# Tuning a minibinder against a heme-binding protein

The surface this binder covers, on a heme-binding protein from Pseudomonadota, spans a helix bearing aromatic and basic side chains, parts of nearby strands, and several loops. The binder has 68 residues and three helices. All structures and changes in binding described here are computed, not measured.

Target sequence: MANEQPDYTVIKKDNEFEIRQYTNFLTATVETEGERDEAIGKGFRILFKYISGENKNKESISMTVPVMQKSTGVNKWNVSFVVPKKFNQQNVPQPDNQSVKIINNSNLKVIVITFSGLFSNENIKENEAKIRNYIKEKGLKIEEPAIYAGYNAPWTLWFLKRNEVLFKLIS

Starting binder: NKYTPEQWEIIDELFDEMEEAAKENGGSLFDYQDALMVIMNAYPDVSFEEGVEMFRNFIEEMEEAAKQ

Structure prediction before any mutation:
Amino acid sequence: MANEQPDYTVIKKDNEFEIRQYTNFLTATVETEGERDEAIGKGFRILFKYISGENKNKESISMTVPVMQKSTGVNKWNVSFVVPKKFNQQNVPQPDNQSVKIINNSNLKVIVITFSGLFSNENIKENEAKIRNYIKEKGLKIEEPAIYAGYNAPWTLWFLKRNEVLFKLIS
Amino acid sequence: NKYTPEQWEIIDELFDEMEEAAKENGGSLFDYQDALMVIMNAYPDVSFEEGVEMFRNFIEEMEEAAKQ
């Protein structure tokens, strides 16, 4: 069974690079401190509790893909879970933990590189360099920082799972 | 709430176990989190106890792979 993900249309595909236009979607987002692994560990625990019933409705929220992360400063990271499409701003369960924010992501257009394997610092660095070169070569205008996205797939070995580096396009 | 208080204690242990495994094996914590999400999303179709066992086996597989 594939998990729900935000809807998008592919505007352009060029090998491992893709331009996507997302429809609107909500995320449950938390900012935590630490180096990447430390910060995302804290964020994941908070968000996992939120979807498991630490909300005003005491409601279990279905798991989705991707799990997203981005740097927000020195030793600061945002971790996000995608909120299922059946929810909107009016009916989404409100978090018990005040650190969790429900964010509406509207009019999101991105340039993406897709790669497989582990989400190691080395693989991220290599693939981020590739997409930044592509952005420069194509004259694309982007918003910093990079967004890192991990997709779980029920049939793939861990080193074959889908990973992405994304940048929001300005133009 | 999806889990009992006793089940939450075990989940907290799993969080600690995966964080230690990621540090020891040099992998990314993110990959362990993805695996946990997949396994725990199968509850209740896969029992809580089976899910815990499946996740701990995944950790052992990652440890084995890191030694090669």

Each round mutates the reference, the best design so far, and is compared with it. Only a predicted improvement replaces the reference.

## Round 1: V38E

Binder V38, in helix 2, rests against target N152. Is glutamate here predicted to be beneficial?

Result: No, it is predicted to be detrimental. E38 hydrogen-bonds to target N152 and touches A153 and P154, but binder Q33 loses its bond to the target's I40 backbone. Partly burying a charge may cost more than the new contacts repay.

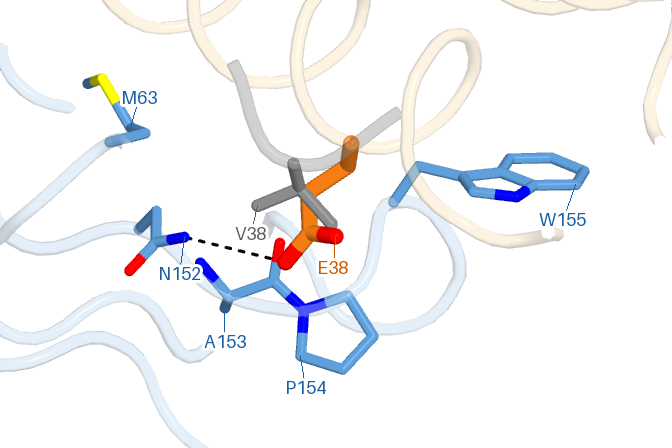
V38E near target N152, A153 and P154, with the old side chain gray, the new one orange and target residues blue. Throughout, dashed lines are the polar contacts of just the one model drawn; the text goes by what most predictions agree on, which may be fewer bonds.

## Round 2: M62H

Binder M62, in helix 3, touches target L118 and W158. What is histidine expected to do to binding?

Result: It is expected to impair binding. H62 still meets target W158 but not L118. A polar ring probably fits between these hydrophobic residues less well than flexible methionine.

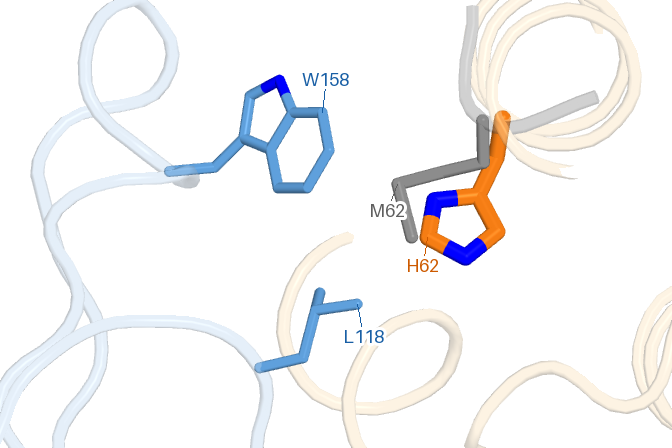
M62H beside target L118 and W158.

## Round 3: F15Y and V38E

Binder F15, in helix 1, lies against target F44, R45 and F48, while binder V38 meets target N152. Does the pair raise, lower or preserve predicted binding?

Result: It lowers predicted binding sharply, and the complex cannot be modelled reliably. V38E alone does less harm, suggesting that tyrosine's hydroxyl is unwelcome at this largely nonpolar spot.

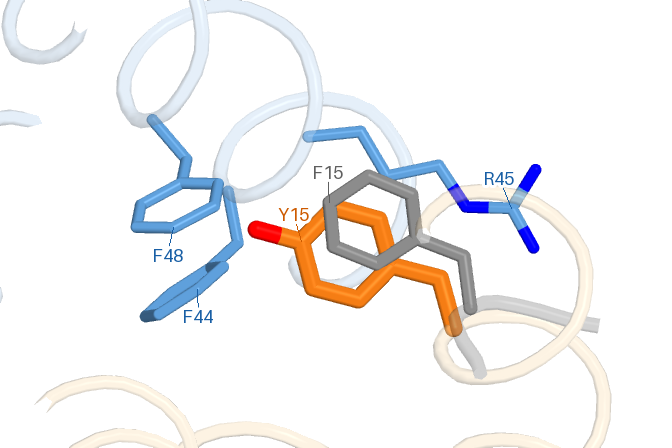
F15Y with target F44, R45 and F48.

## Round 4: D31K

Binder D31, in helix 2, forms a salt bridge with target K161, hydrogen-bonds to the F119 backbone and touches L118 and F119. Is lysine likely to make the binder stickier?

Result: No, it is predicted to be less sticky. K31 finds no lasting partner, plausibly because its positive charge is repelled by target K161.

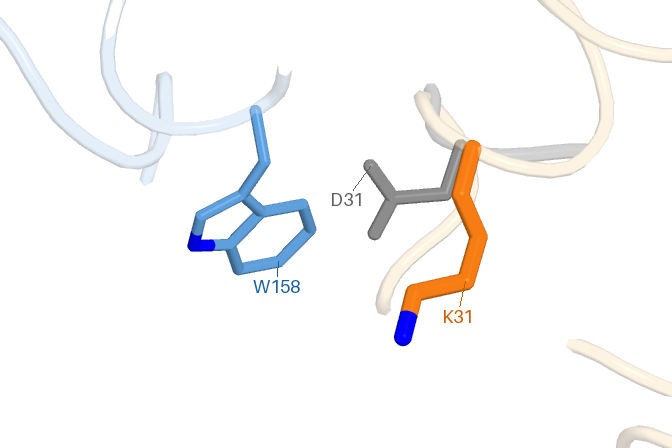
D31K near target W158, with the old binder superposed on the new pose.

## Round 5: Q33R

Binder Q33, in helix 2, hydrogen-bonds to the backbone of target I40 and leans on F44. Is the Q33R variant predicted to bind worse?

Result: Yes, much worse in the prediction. R33 keeps target F44, reaches M63 and V67, and bonds to the T64 backbone instead. The binder settles differently, suggesting that this long, charged side chain does not fit the original arrangement.

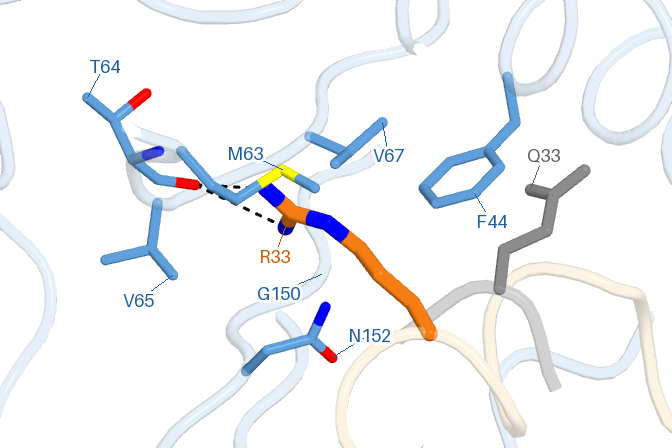
Q33R among target F44, M63, T64 and V67.

## Round 6: Y3R

Binder Y3, in the opening loop, contacts target F48 and S52. Is predicted binding lower or higher with arginine?

Result: Predicted binding is lower. R3 only grazes target S52, binder K2 loses its hold on that serine, and binder W8 leaves target F48. The aromatic ring probably helps seat this end of the binder.

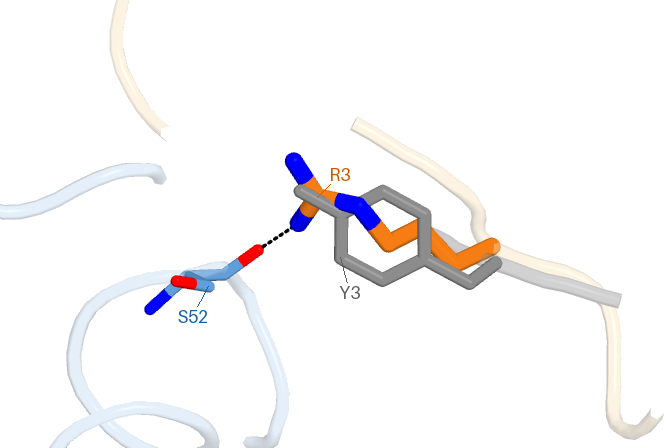
Y3R near target S52, with the old binder superposed on the new pose.

## Round 7: E19H and E61P

Binder E19, in helix 1, forms a salt bridge with target R45. Binder E61, in helix 3, just brushes target W158. Can the pair be expected to benefit binding?

Result: No, it is predicted to be detrimental. Neither new residue keeps a firm contact. The lost salt bridge, proline's tendency to disrupt helices, or both could be responsible.

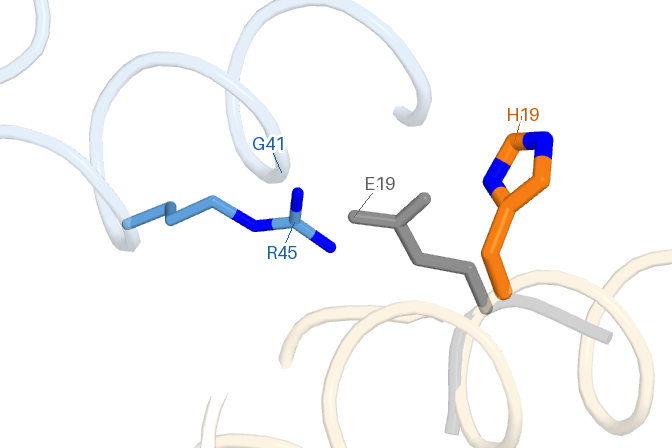
E19H near target G41 and R45.

## Round 8: S28P and L36F

Binder S28, in the loop before helix 2, touches target F119 and hydrogen-bonds to its backbone. Binder L36, in helix 2, hardly reaches target F44. What do these mutations do to predicted binding?

Result: They enhance predicted binding, and both enter the reference. P28 gives up the hydrogen bond but lies against target L118, F119 and S120, while F36 meets target F44 and F48. Better nonpolar packing is a likely cause, though this round cannot divide the credit.

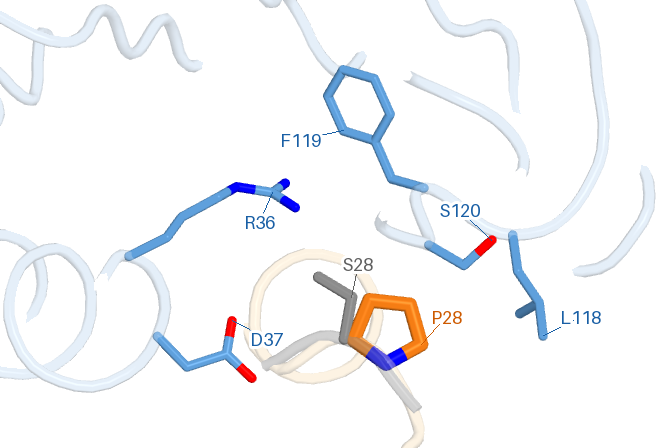
S28P beside target L118, F119 and S120.

## Round 9: D12F and N41H

Binder D12, in helix 1, lightly touches target R45 and K49. Binder N41, in helix 2, contacts target M63. Does the pair raise, lower or preserve predicted binding?

Result: It lowers predicted binding greatly, leaving no trustworthy model of the complex. Removing an acid near basic residues could hurt, as could crowding target M63 with a ring.

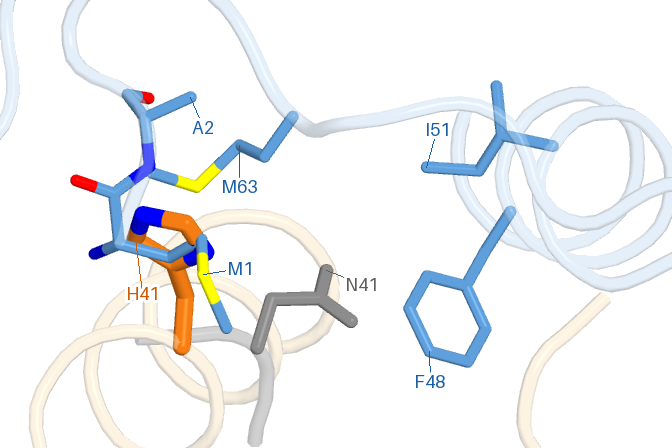
N41H near target F48, I51 and M63, with the variant superposed on the earlier design's pose.

## Round 10: N41D

Binder N41, against target M63, now changes alone. Is aspartate likely to make the binder stickier?

Result: No, it is predicted to be far less sticky, and its placement is uncertain. Aspartate is nearly asparagine's shape, so charge is the likely problem. Together with the histidine variant, this hints that the site prefers a small neutral amide.

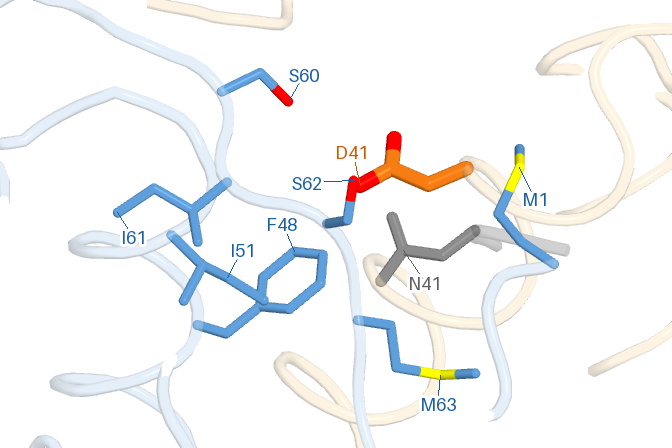
N41D near target F48, I51 and M63, with the variant superposed on the earlier design's pose.

## Round 11: G51Q

Binder G51, in helix 3, makes no persistent contact with the target. Is the G51Q variant expected to bind worse?

Result: No, it is expected to bind better, and G51Q joins the reference. Q51 also stays off the target, though binder N41 regains a starting hydrogen bond to target N3. The contacts explain little. Glutamine favors helices more than glycine does and may steady the fold.

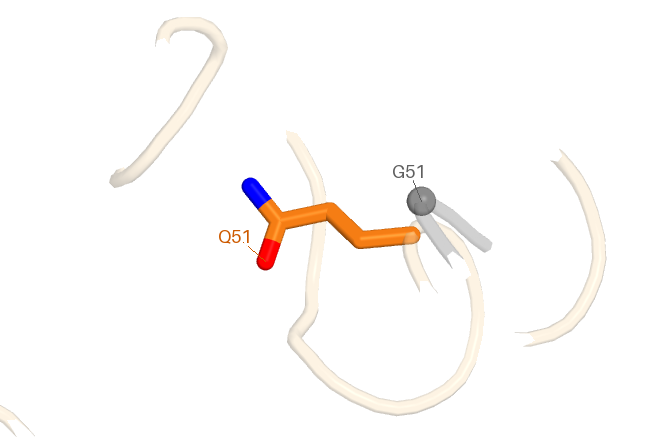
G51Q, with no target residue near enough to be drawn.

## Round 12: D31E and D34S

Binder D31 pairs with target K161, bonds to the F119 backbone and touches L118. Binder D34, a helical turn away, contacts target N152 and K161. Is predicted binding lower or higher after both change?

Result: Neither, as predicted binding is essentially the same, so the reference stands. E31 keeps the aspartate's interactions, while S34 only skims target N152, A153 and K161. One acid appears sufficient for that lysine.

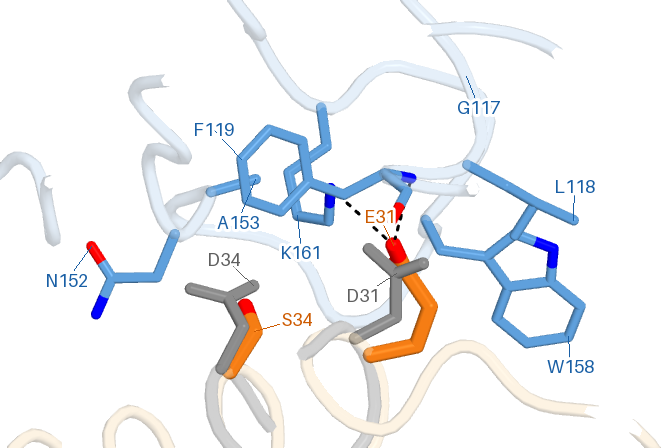
D31E and D34S near target L118, F119, N152 and K161.

## Round 13: D31E

Binder D31, the partner of target L118, F119 and K161, now changes alone. Is glutamate predicted to be beneficial?

Result: No, it is predicted to be inconsequential. E31 preserves the salt bridge and backbone bond, so charge seems to matter more here than length.

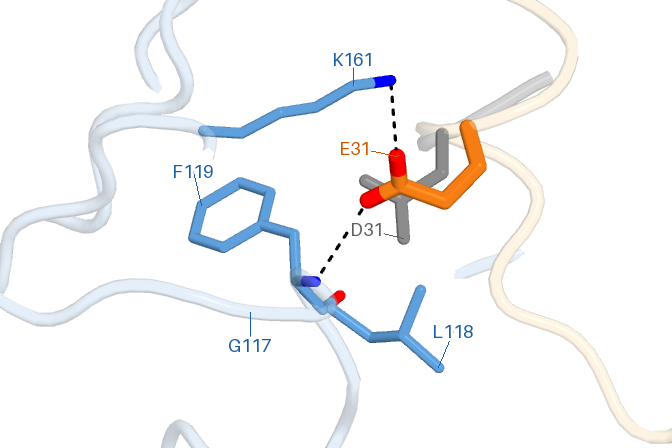
D31E with target L118, F119 and K161.

## Round 14: P28K and D34S

Binder P28 lies against target L118, F119 and S120, and binder D34 against target N152 and K161. What is this pair expected to do to binding?

Result: It leaves predicted binding about unchanged and is not kept. K28 makes no stable contact, while S34 bonds to the target's N152 backbone and touches A153. Either both positions are tolerant, or gains offset losses.

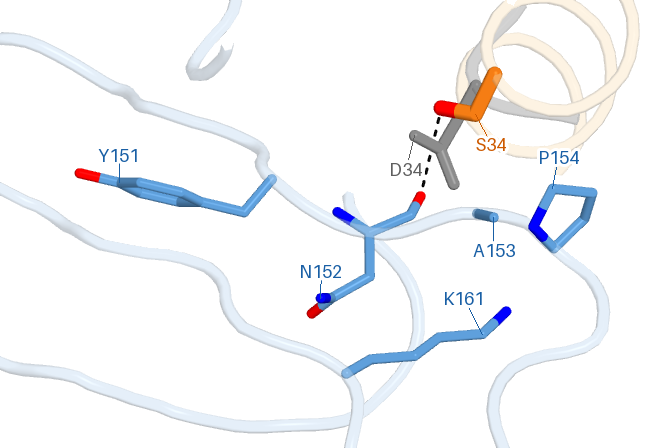
D34S near target N152, A153, P154 and K161.

## Round 15: P28S

Binder P28, against target L118, F119 and S120, reverts to serine. Does this raise, lower or preserve predicted binding?

Result: It preserves predicted binding, and the reference keeps proline. S28 touches target F119 and restores the bond to its backbone. Since proline proves dispensable, L36F probably supplied the gain in round 8.

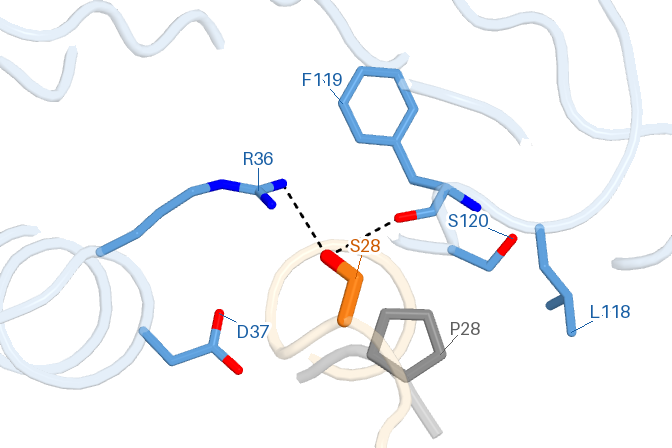
P28S beside target L118, F119 and S120.

## Round 16: D34H and F36L

Binder D34 contacts target N152 and K161, and binder F36 sits against target F44 and F48. Is the pair likely to make the binder stickier?

Result: No, it is predicted to be much less sticky. H34 bonds to the target's N152 backbone and touches A153, while L36 falls away from the target. Losing the aromatic contact fits the earlier rounds, but histidine may share the blame.

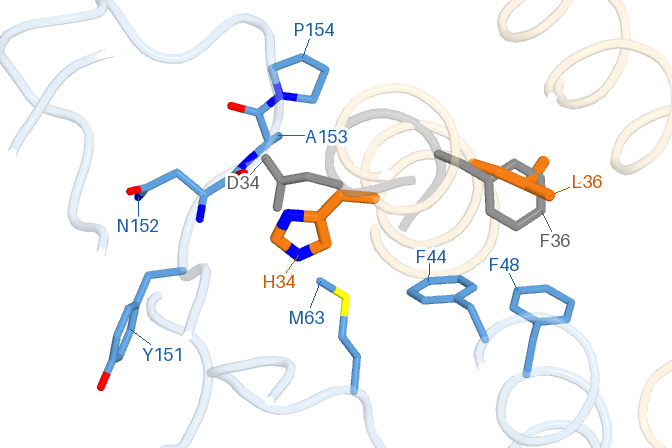
D34H and F36L with target F44, F48, N152 and A153.

## Round 17: Q33D

Binder Q33 bonds to the target's I40 backbone and touches F44. Is the Q33D variant predicted to bind worse?

Result: Yes, far worse in the prediction. D33 still touches target F44 but loses the bond, being shorter and lacking a side-chain donor. Like arginine, it also puts a charge against a hydrophobic surface, so glutamine's reach and neutrality both seem valuable.

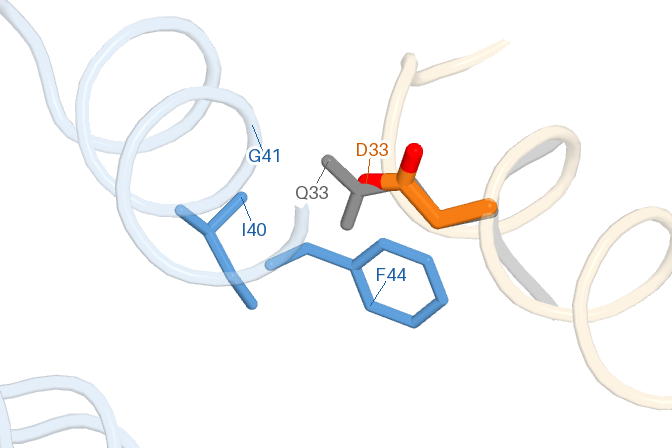
Q33D near target I40, G41 and F44.

## Round 18: D34E and V38I

Binder D34 and V38 both touch target N152, and D34 also meets target K161. Is predicted binding lower or higher with these larger side chains?

Result: Predicted binding is lower, so neither is kept. Both still touch target N152, and E34 forms a salt bridge with target K161. The contacts do not explain the decline, though crowding is possible.

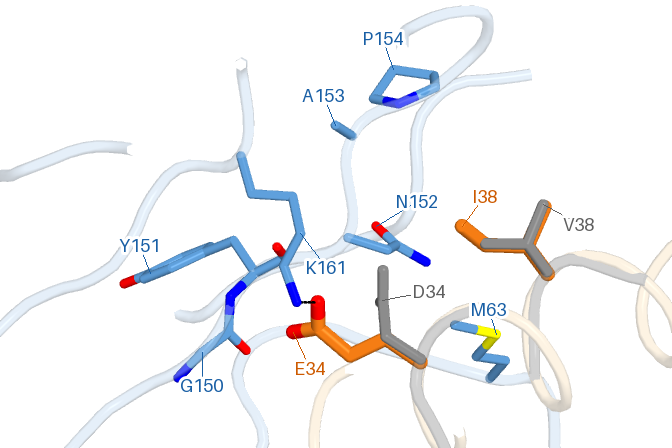
D34E and V38I near target N152, A153 and K161.

## The final design

The best design comes from round 11 and carries S28P, L36F and G51Q. It is predicted to bind far better than the starting binder, with a confidently modelled interface.

Final binder: NKYTPEQWEIIDELFDEMEEAAKENGGPLFDYQDAFMVIMNAYPDVSFEEQVEMFRNFIEEMEEAAKQ

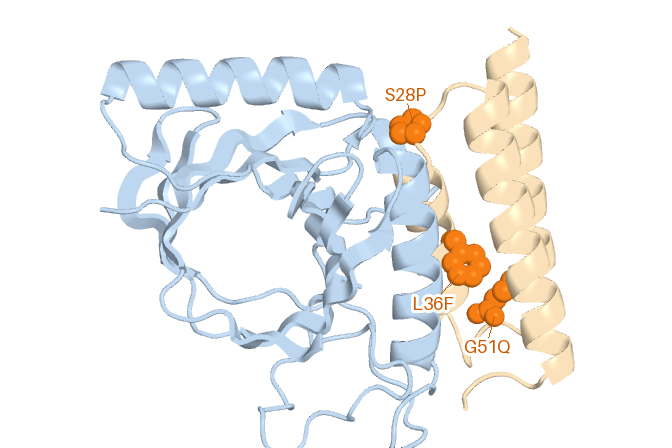
The final complex, with the target pale blue, the binder pale orange and side chains that differ from the start as orange spheres.

## What this target wants

The predictions favor hydrophobic cover over target F44 and F48, supplied by binder Y3, W8, I11, F15, F36 and M37. Aromatic rings appear especially useful at binder positions 3, 15 and 36, preferably without a hydroxyl at 15.

They also favor acids facing the target's basic residues. Aspartate or glutamate at binder position 31 suits target K161, and binder D16 and E19 pair with target R45, though neither is changed alone. Neutral amides suit binder position 33, by the target's I40 backbone, and position 41, by target M63. Valine at binder position 38 and methionine at 62 fare better than the alternatives tried, as does glutamine over glycine at 51, away from the interface.

Binder position 28 looks tolerant, and 34 accepts serine. The predictions argue against a positive charge at binder positions 3 or 31, either charge at 33, and an acid at 38 or 41, even where the replacement makes new contacts.